Student: The target is a DNA-binding MarR family transcriptional regulator from Actinomycetes.

Target sequence: MTSTRDELTGEIQQRLIRFIAEVVLYNQAVSAKVGLGASDSQFMTLLQTYGPLTPRQLAEHTGLTSGTVTGVIDRLESHGFVTRKPDPGDRRKVVVTPSMEAIQEKLVPLYADQGAQMQQLLATRSVDELRVILAFLTDSVDNAVAPD

Starting binder: SREEEFAEARAEVKELFIRIRDKAREAGSPERRMYYVQLANNVFLRAAAFLIERYGMSDDEFRELKEFRQRTFQ

This is the structural model for those sequences.
């Protein structure tokens, strides 16, 4: 009994580690699939999180030179992920605006595919098994304590 | 009801953005702050996909969630 419990808990922990790694790798695969390199993905992350930013603000966040920032913006615009629009406060300045349409059409569905894979796995479980899985995940969330 | 479940799911996602924003503000380095910004974006993309698929979240509701995240991090 003790040996069986130790074996099962050890195997579950190993699978959780691998599961976490696979989720992270999926994020990288999505970027590659839509043709975004590391700097491109960093800009999209900033723009989706903060909203429209000027090229200067993008340079400040990333530490990149103005020439490199322009090149990344040009590439994102050519792929349809951003547009340049006049700054509402100063129409001679431009802001780089993320395209909601591109995010909804190109990025969101790829994460829906990952969710569908999880749904397929859940669909193979009995109601009793689902209750056990739910209880474990609920306890994990409810007992999550930040370090420090 | 389905409408109540959807409202609760949206509220939980918004609460998570607030928690992640607080972590980003507590970060002691630009690198650590960027980690939390990336986490928020990954949460948003997965949450949006789930809310669309499960509850049929509309384009207007998607825009509202996006704008909430942006205001929270600004």
């Amino acid at each position: 009994m003790t040996s069986t419990r130790d074996e099962l808990t050890g195997e579950i922990q190993q699978r959780l580690i691998r599961f976490i790694a696979e989720v992270v790798l999926y994020n990288q695969a999505v970027s590659a699939k839509v043709g975004l390199g590391a700097s491109d993905s960093q800009f999209m992350t900033l723009l989706q999180t903060y909203g429209p930013l000027t090229p200067r603000q993008l340079a400040e966040h990333t530490g990149l030179t103005s020439g490199t920032v322009t090149g990344v913006i040009d590439r994102l615009e050519s792929h349809g992920f951003v547009t340049r629009k006049p700054d509402p406060g100063d129409r001679r300045k431009v802001v780089v605006t993320p395209s909601m349409e591109a995010i909804q059409e190109k990025l969101v569905p790829l994460y829906a595919d990952q969710g569908a894979q999880m749904q397929q796995l859940l669909a193979t479980r009995s109601v009793d098994e689902l209750r056990v899985i739910l209880a474990f995940l609920t306890d994990s969330v409810d007992n999550a304590v930040a370090p420090d | 009801s389905r409408e109540e479940e959807f409202a609760e799911a949206r509220a939980e996602v918004k609460e998570l953005f607030i928690r992640i924003r607080d972590k980003a503000r507590e970060a002691g380095s630009p690198e650590r702050r960027m980690y939390y910004v990336q986490l928020a974006n990954n949460v948003f993309l997965r949450a949006a996909a789930f809310l669309i698929e499960r509850y049929g979240m509309s384009d207007d509701e998607f825009r509202e969630l996006k704008e909430f995240r942006q205001r929270t991090f600004q």

Tutor: All structures and outcomes here are computed, and none has been confirmed by experiment.

Student: The first candidate changes binder glutamine 38 to arginine and arginine 46 to lysine. Gln38 rests on the target's Thr45, while Arg46 hydrogen-bonds to its Asn27 and Gln114 and lies against Tyr111. Is predicted binding lower or higher?

Tutor: Neither; essentially the same, so the starting design remains the current lead. Arg38 only grazes Thr45. Lys46, also long and positively charged, keeps arginine's partners, which probably makes it a fair substitute.

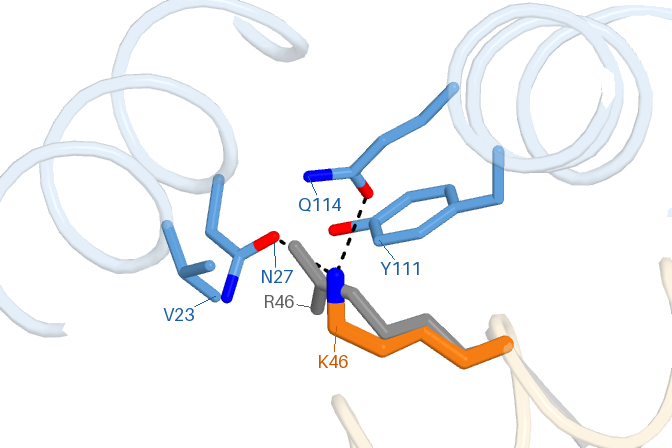
Arginine 46 to lysine near Asn27, Tyr111 and Gln114, with the old side chain gray, the new one orange and target residues blue. Only one of the repeated predictions is pictured each time, with dashes for its possible hydrogen bonds; some don't hold up in repeat predictions, and the text doesn't count them.

Student: Take glutamine 38 to serine with phenylalanine 62 to valine. Phe62 sits against the target's Met100, Gln104 and Val108. Does that leave predicted affinity intact?

Tutor: Yes, it is about intact, and the lead stands. Ser38 hardly reaches Thr45, and Val62 keeps only Gln104, so the full reach of the ring seems dispensable.

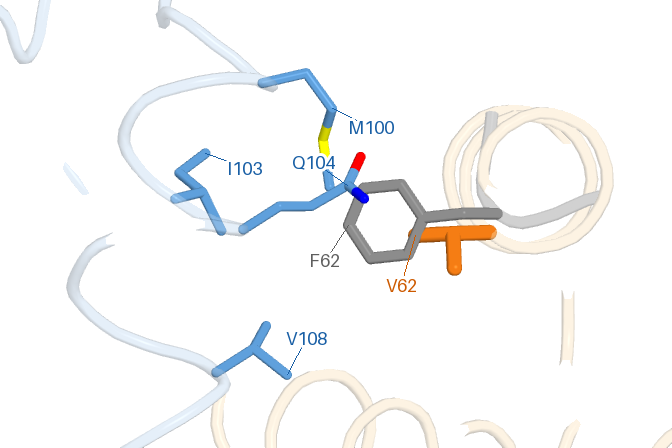
Phenylalanine 62 to valine, with target Met100, Gln104 and Val108.

Student: Would glutamine 38 to asparagine, plus leucine 45 to tyrosine, be a gain or a loss? The binder's Leu45 touches the target's Tyr111.

Tutor: Neither one, by prediction. Tyr45 keeps Tyr111, adds target Leu107 and hydrogen-bonds to Gln48, but binder Asn41 loses its packing there, perhaps offsetting that. Asn38 just brushes Thr45. Neither change is kept.

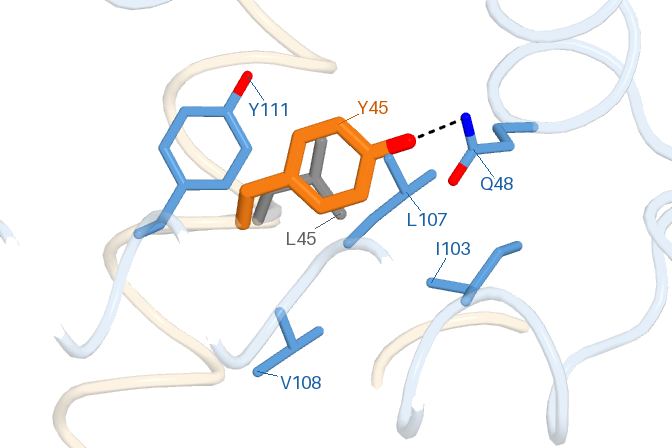
Leucine 45 to tyrosine, with target Gln48, Leu107 and Tyr111.

Student: Is modelled binding lower or higher after isoleucine 52 to alanine and phenylalanine 73 to tryptophan? Ile52 skims the target's Val108, and Phe73 lies on its Thr49 and Tyr50.

Tutor: Much the same, so the lead holds. Ala52 has no lasting contact, but little was there to lose. Trp73 covers the same residues as phenylalanine, suggesting that either aromatic ring serves.

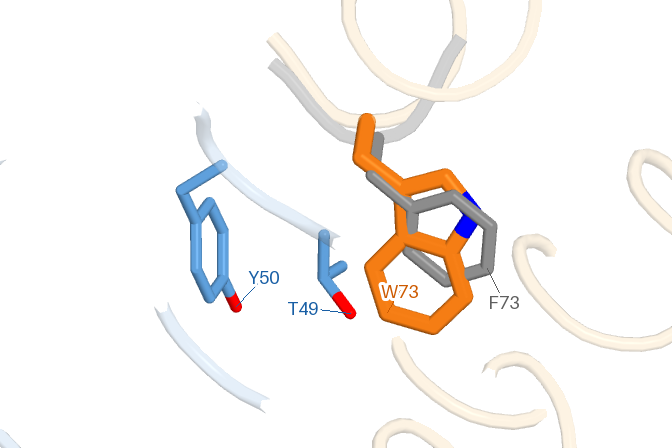
Phenylalanine 73 to tryptophan, with target Thr49 and Tyr50.

Student: Do proline 30 to lysine and glutamine 70 to asparagine leave affinity intact? Pro30 has no steady partner, and Gln70 rests on the target's Tyr50 and Gly51.

Tutor: No, predicted affinity actually increases greatly, and this becomes the current lead. Lys30 hydrogen-bonds to the target's Glu60 backbone. Asn70 keeps the old packing and bonds to the backbone of Gln48 and Thr49, while binder Val37 gains contacts nearby. The shorter amide may fit this helix end better, though either change could be responsible.

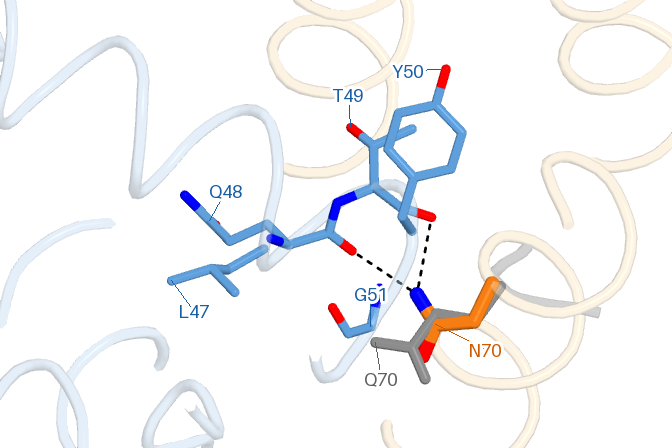
Glutamine 70 to asparagine, with target Gln48, Thr49, Tyr50 and Gly51.

Student: Would methionine 34 to threonine and arginine 63 to valine be a gain or a loss? Met34 lies across the target's Gln42, Thr45 and Leu46, and Arg63 touches Met100.

Tutor: A large predicted loss, so both are dropped. Val63 still touches Met100, but Thr34 barely reaches Gln42, and binder Val37 loses much of its hold. Threonine is probably too short to fill methionine's space.

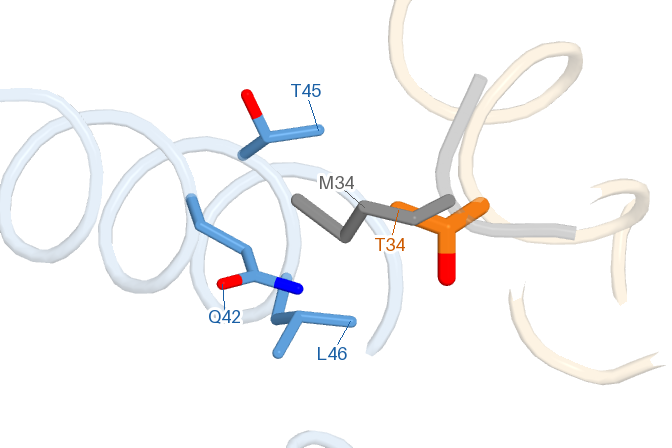
Methionine 34 to threonine, with target Gln42, Thr45 and Leu46.

Student: Arginine 46 to leucine and asparagine 70 to alanine replace the residues bonded to the target's Asn27 and Gln114 and its Gln48 and Thr49 backbone. Is binding lower or higher?

Tutor: Far lower by prediction, and the lead stays. The binder can't be placed reliably, so new contacts are unknown. Neither new side chain can hydrogen-bond, which plausibly removes anchors on both binding helices.

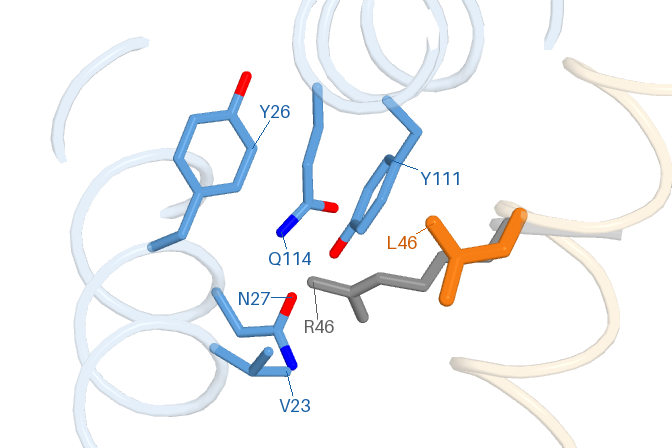
Arginine 46 to leucine, with target Asn27, Tyr111 and Gln114.

Student: Does affinity survive asparagine 42 to aspartate with phenylalanine 73 to leucine? Asn42 touches the target's Asn27, and Phe73 still covers Thr49 and Tyr50.

Tutor: No, predicted affinity drops sharply, and the candidate is set aside. Asp42 hydrogen-bonds to Asn27, but Leu73 only grazes Thr49, and binder Val37 loses contacts. The missing ring may be the cause, as may the new negative charge.

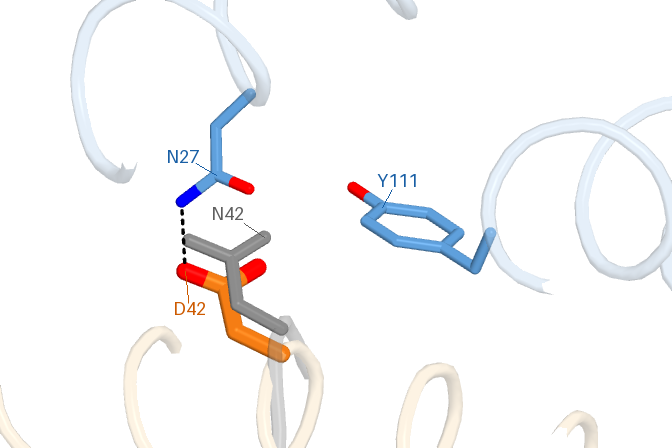
Asparagine 42 to aspartate, with target Asn27 and Tyr111.

Student: Would asparagine 41 to threonine and arginine 46 to tyrosine be a gain or a loss? Asn41 touches the target's Thr45 and bonds to Gln48; Arg46 holds Asn27, Tyr111 and Gln114.

Tutor: A predicted loss, leaving the lead in place. Thr41 bonds to Thr49 and the Thr45 backbone, and Tyr46 keeps arginine's partners. The contacts don't explain the decline, though losing the positive charge might.

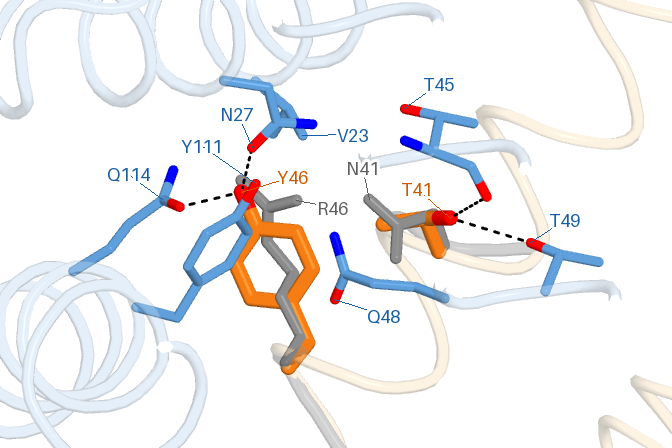
Arginine 46 to tyrosine and asparagine 41 to threonine, with target Asn27, Thr45, Thr49, Tyr111 and Gln114.

Student: Is binding lower or higher after lysine 66 to methionine and arginine 69 to leucine? Lys66 touches the target's Met100; Arg69 lies on Gln48 and Thr49 and bonds to the Gln48 backbone.

Tutor: Higher, as modelled, making this the current lead. Met66 nestles among Gln48, Pro98, Met100 and Ile103, a largely nonpolar patch that likely prefers an uncharged chain. Leu69 keeps only Thr49. Binder Arg32 also reaches the target's tail, forming a salt bridge with Asp148. The credit can't be divided.

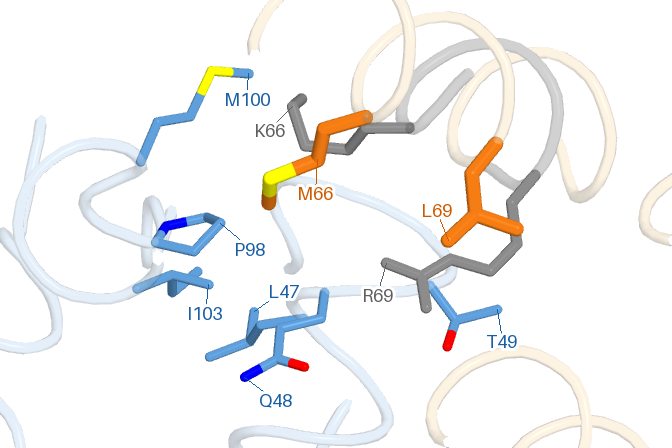
Lysine 66 to methionine and arginine 69 to leucine, with target Gln48, Thr49, Pro98, Met100 and Ile103.

Student: Do arginine 33 to phenylalanine and leucine 69 to isoleucine leave affinity intact? Arg33 brushes the target's Tyr50, and Leu69 rests on Thr49.

Tutor: No, computed affinity falls steeply, so neither is kept. Phe33 lies on Tyr50 and His61, Ile69 still meets Thr49, and binder Arg32 releases the tail. Isoleucine branches near the backbone and may suit the helix less well, but the contacts give no clear cause.

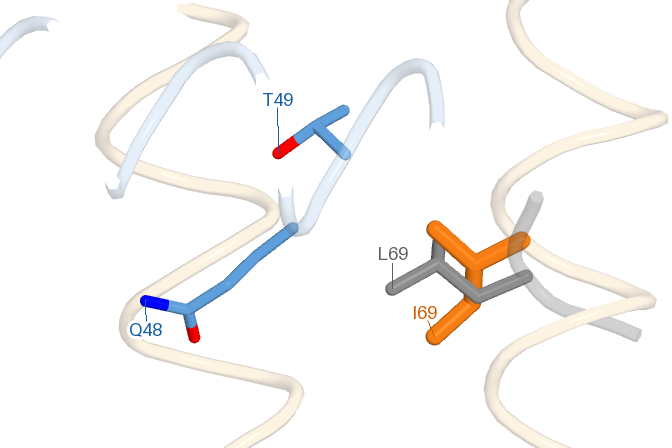
Leucine 69 to isoleucine, with target Gln48 and Thr49.

Student: Would asparagine 41 to threonine with methionine 66 to phenylalanine be a gain or a loss? Asn41 meets the target's Thr45 and Gln48, and Met66 fills the patch around Met100.

Tutor: Neither one, by prediction, and the lead stands. Thr41 bonds as before, and Phe66 keeps methionine's partners, so that patch seems to accept either hydrophobic shape. Binder Arg32 leaves the tail here too, suggesting that link matters little.

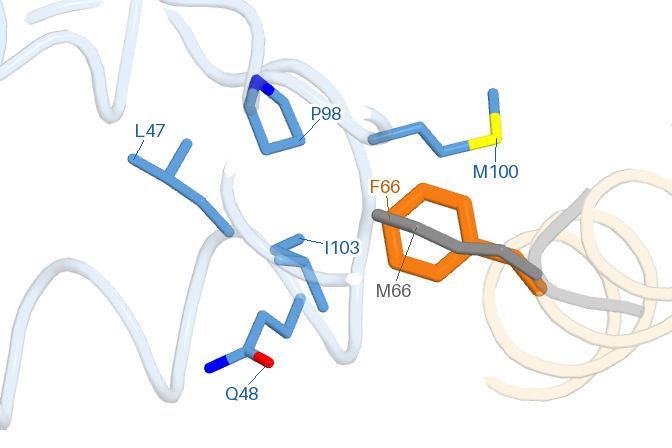
Methionine 66 to phenylalanine, with target Gln48, Pro98, Met100 and Ile103.

Student: Is binding lower or higher after arginine 33 to lysine and isoleucine 52 to leucine? The old residues just skim the target's Tyr50 and Val108, respectively.

Tutor: Neither; the prediction is essentially unchanged, as is the lead. Lys33 still skims Tyr50, and Leu52 has no stable partner. These are conservative changes at the rim, where little is probably at stake.

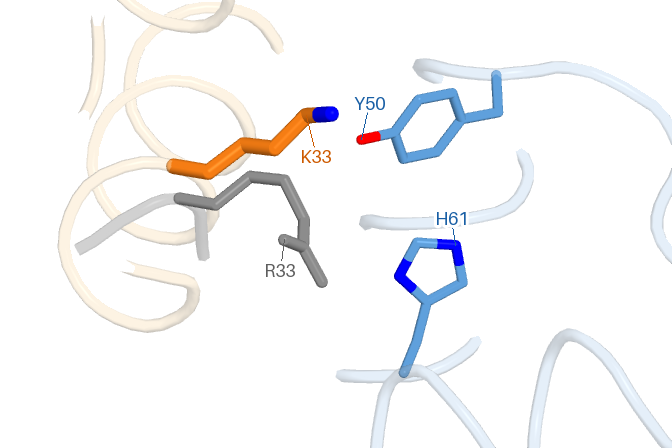
Arginine 33 to lysine, with target Tyr50 and His61.

Student: Do asparagine 41 to serine and aspartate 59 to serine leave affinity intact? Asn41 bonds to the target's Thr45 and touches Gln48; Asp59 bonds to Gln104.

Tutor: No, predicted affinity actually increases, giving a new current lead. Ser41 touches Thr45 and bonds to Gln48, and Ser59 keeps the Gln104 bond. Binder Val37 regains Thr45 and its backbone bond to Thr49, while Arg32 leaves the tail. A smaller residue 41 may let the helices settle together, or shedding the charge at 59 may help.

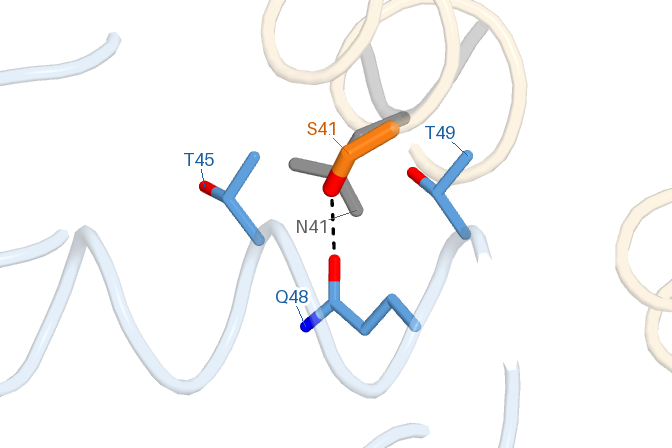
Asparagine 41 to serine, with target Thr45, Gln48 and Thr49.

Student: Would arginine 46 to asparagine and leucine 69 to phenylalanine be a gain or a loss? Arg46 still holds the target's Asn27, Tyr111 and Gln114, and Leu69 touches Thr49.

Tutor: A large predicted loss, so the lead stays. Asn46 keeps Tyr111 but seems too short for the hydrogen bonds. Phe69 remains on Thr49, and binder Met66 loses Pro98, so the bulkier ring may contribute too.

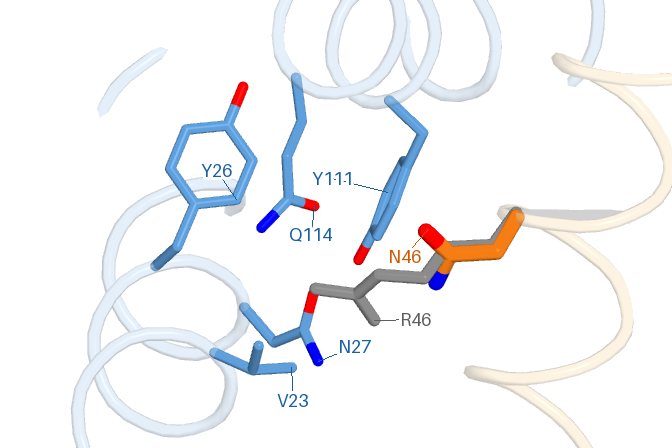
Arginine 46 to asparagine, with target Asn27, Tyr111 and Gln114.

Student: Is binding lower or higher after valine 37 to phenylalanine and asparagine 42 to serine? Val37 sits among the target's Thr45, Leu46, Thr49 and Tyr50; Asn42 now barely meets Asn27 and Tyr111.

Tutor: Lower, as modelled, and both are dropped. Ser42 bonds to Asn27. Phe37 reaches His61 but no longer packs against Thr45 or Thr49, and binder Met34 loses Thr45 too. The ring may be too large for valine's niche.

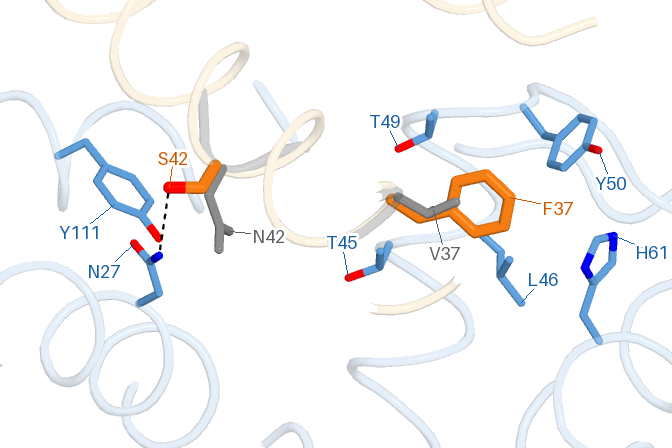
Valine 37 to phenylalanine and asparagine 42 to serine, with target Asn27, Thr45, Thr49, Tyr50 and His61.

Student: Do serine 41 to isoleucine and phenylalanine 73 to methionine leave affinity intact? Ser41 touches the target's Thr45 and bonds to Gln48; Phe73 covers Thr49 and Tyr50.

Tutor: No, predicted affinity drops heavily, and the lead holds. Ile41 touches Thr45 and Gln48 without a hydrogen bond, Met73 keeps phenylalanine's partners, and binder Met66 loses Pro98. Losing either the small polar group or the ring could explain it.

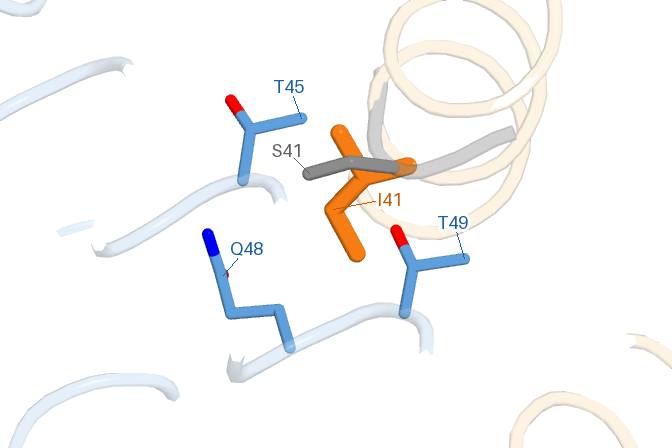
Serine 41 to isoleucine, with target Thr45, Gln48 and Thr49.

Student: Which design is best overall?

Tutor: The current lead, predicted to bind far better than the start, with a confidently modelled interface. It carries forward Lys30, Ser41, Ser59, Met66, Leu69 and Asn70.

Final binder: SREEEFAEARAEVKELFIRIRDKAREAGSKERRMYYVQLASNVFLRAAAFLIERYGMSSDEFRELMEFLNRTFQ

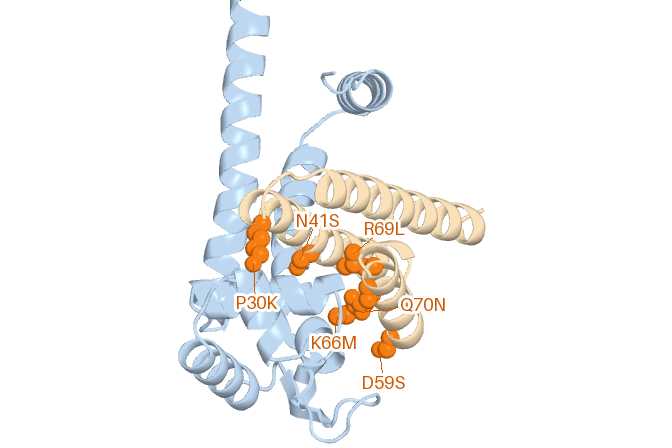
The final complex, with the target pale blue, the binder pale orange and side chains that differ from the start as orange spheres.

Student: What does this target want from a binder?

Tutor: Since the changes come in pairs, each preference is an inference. Along the target's stretch from Gln42 to Gly51, the predictions favor a long nonpolar Met34, a compact Val37, a small polar Ser41, Leu69, an aromatic ring at 73, and Asn70 bonding to the backbone. They favor a long, positive residue at binder position 46 for the target's Asn27, Tyr111 and Gln114, and a hydrophobic one at 66 beside its Pro98, Met100 and Ile103. Lys30 and Ser59 add hydrogen bonds at the edges, while binder positions 38 and 52 seem tolerant.

The predictions argue against shortening binder residue 34, putting bulk at 37 or 41, removing the charge at 46 or the ring at 73, and replacing Asn42 or Leu69 in the ways tried. Extra contacts alone don't assure better predicted binding.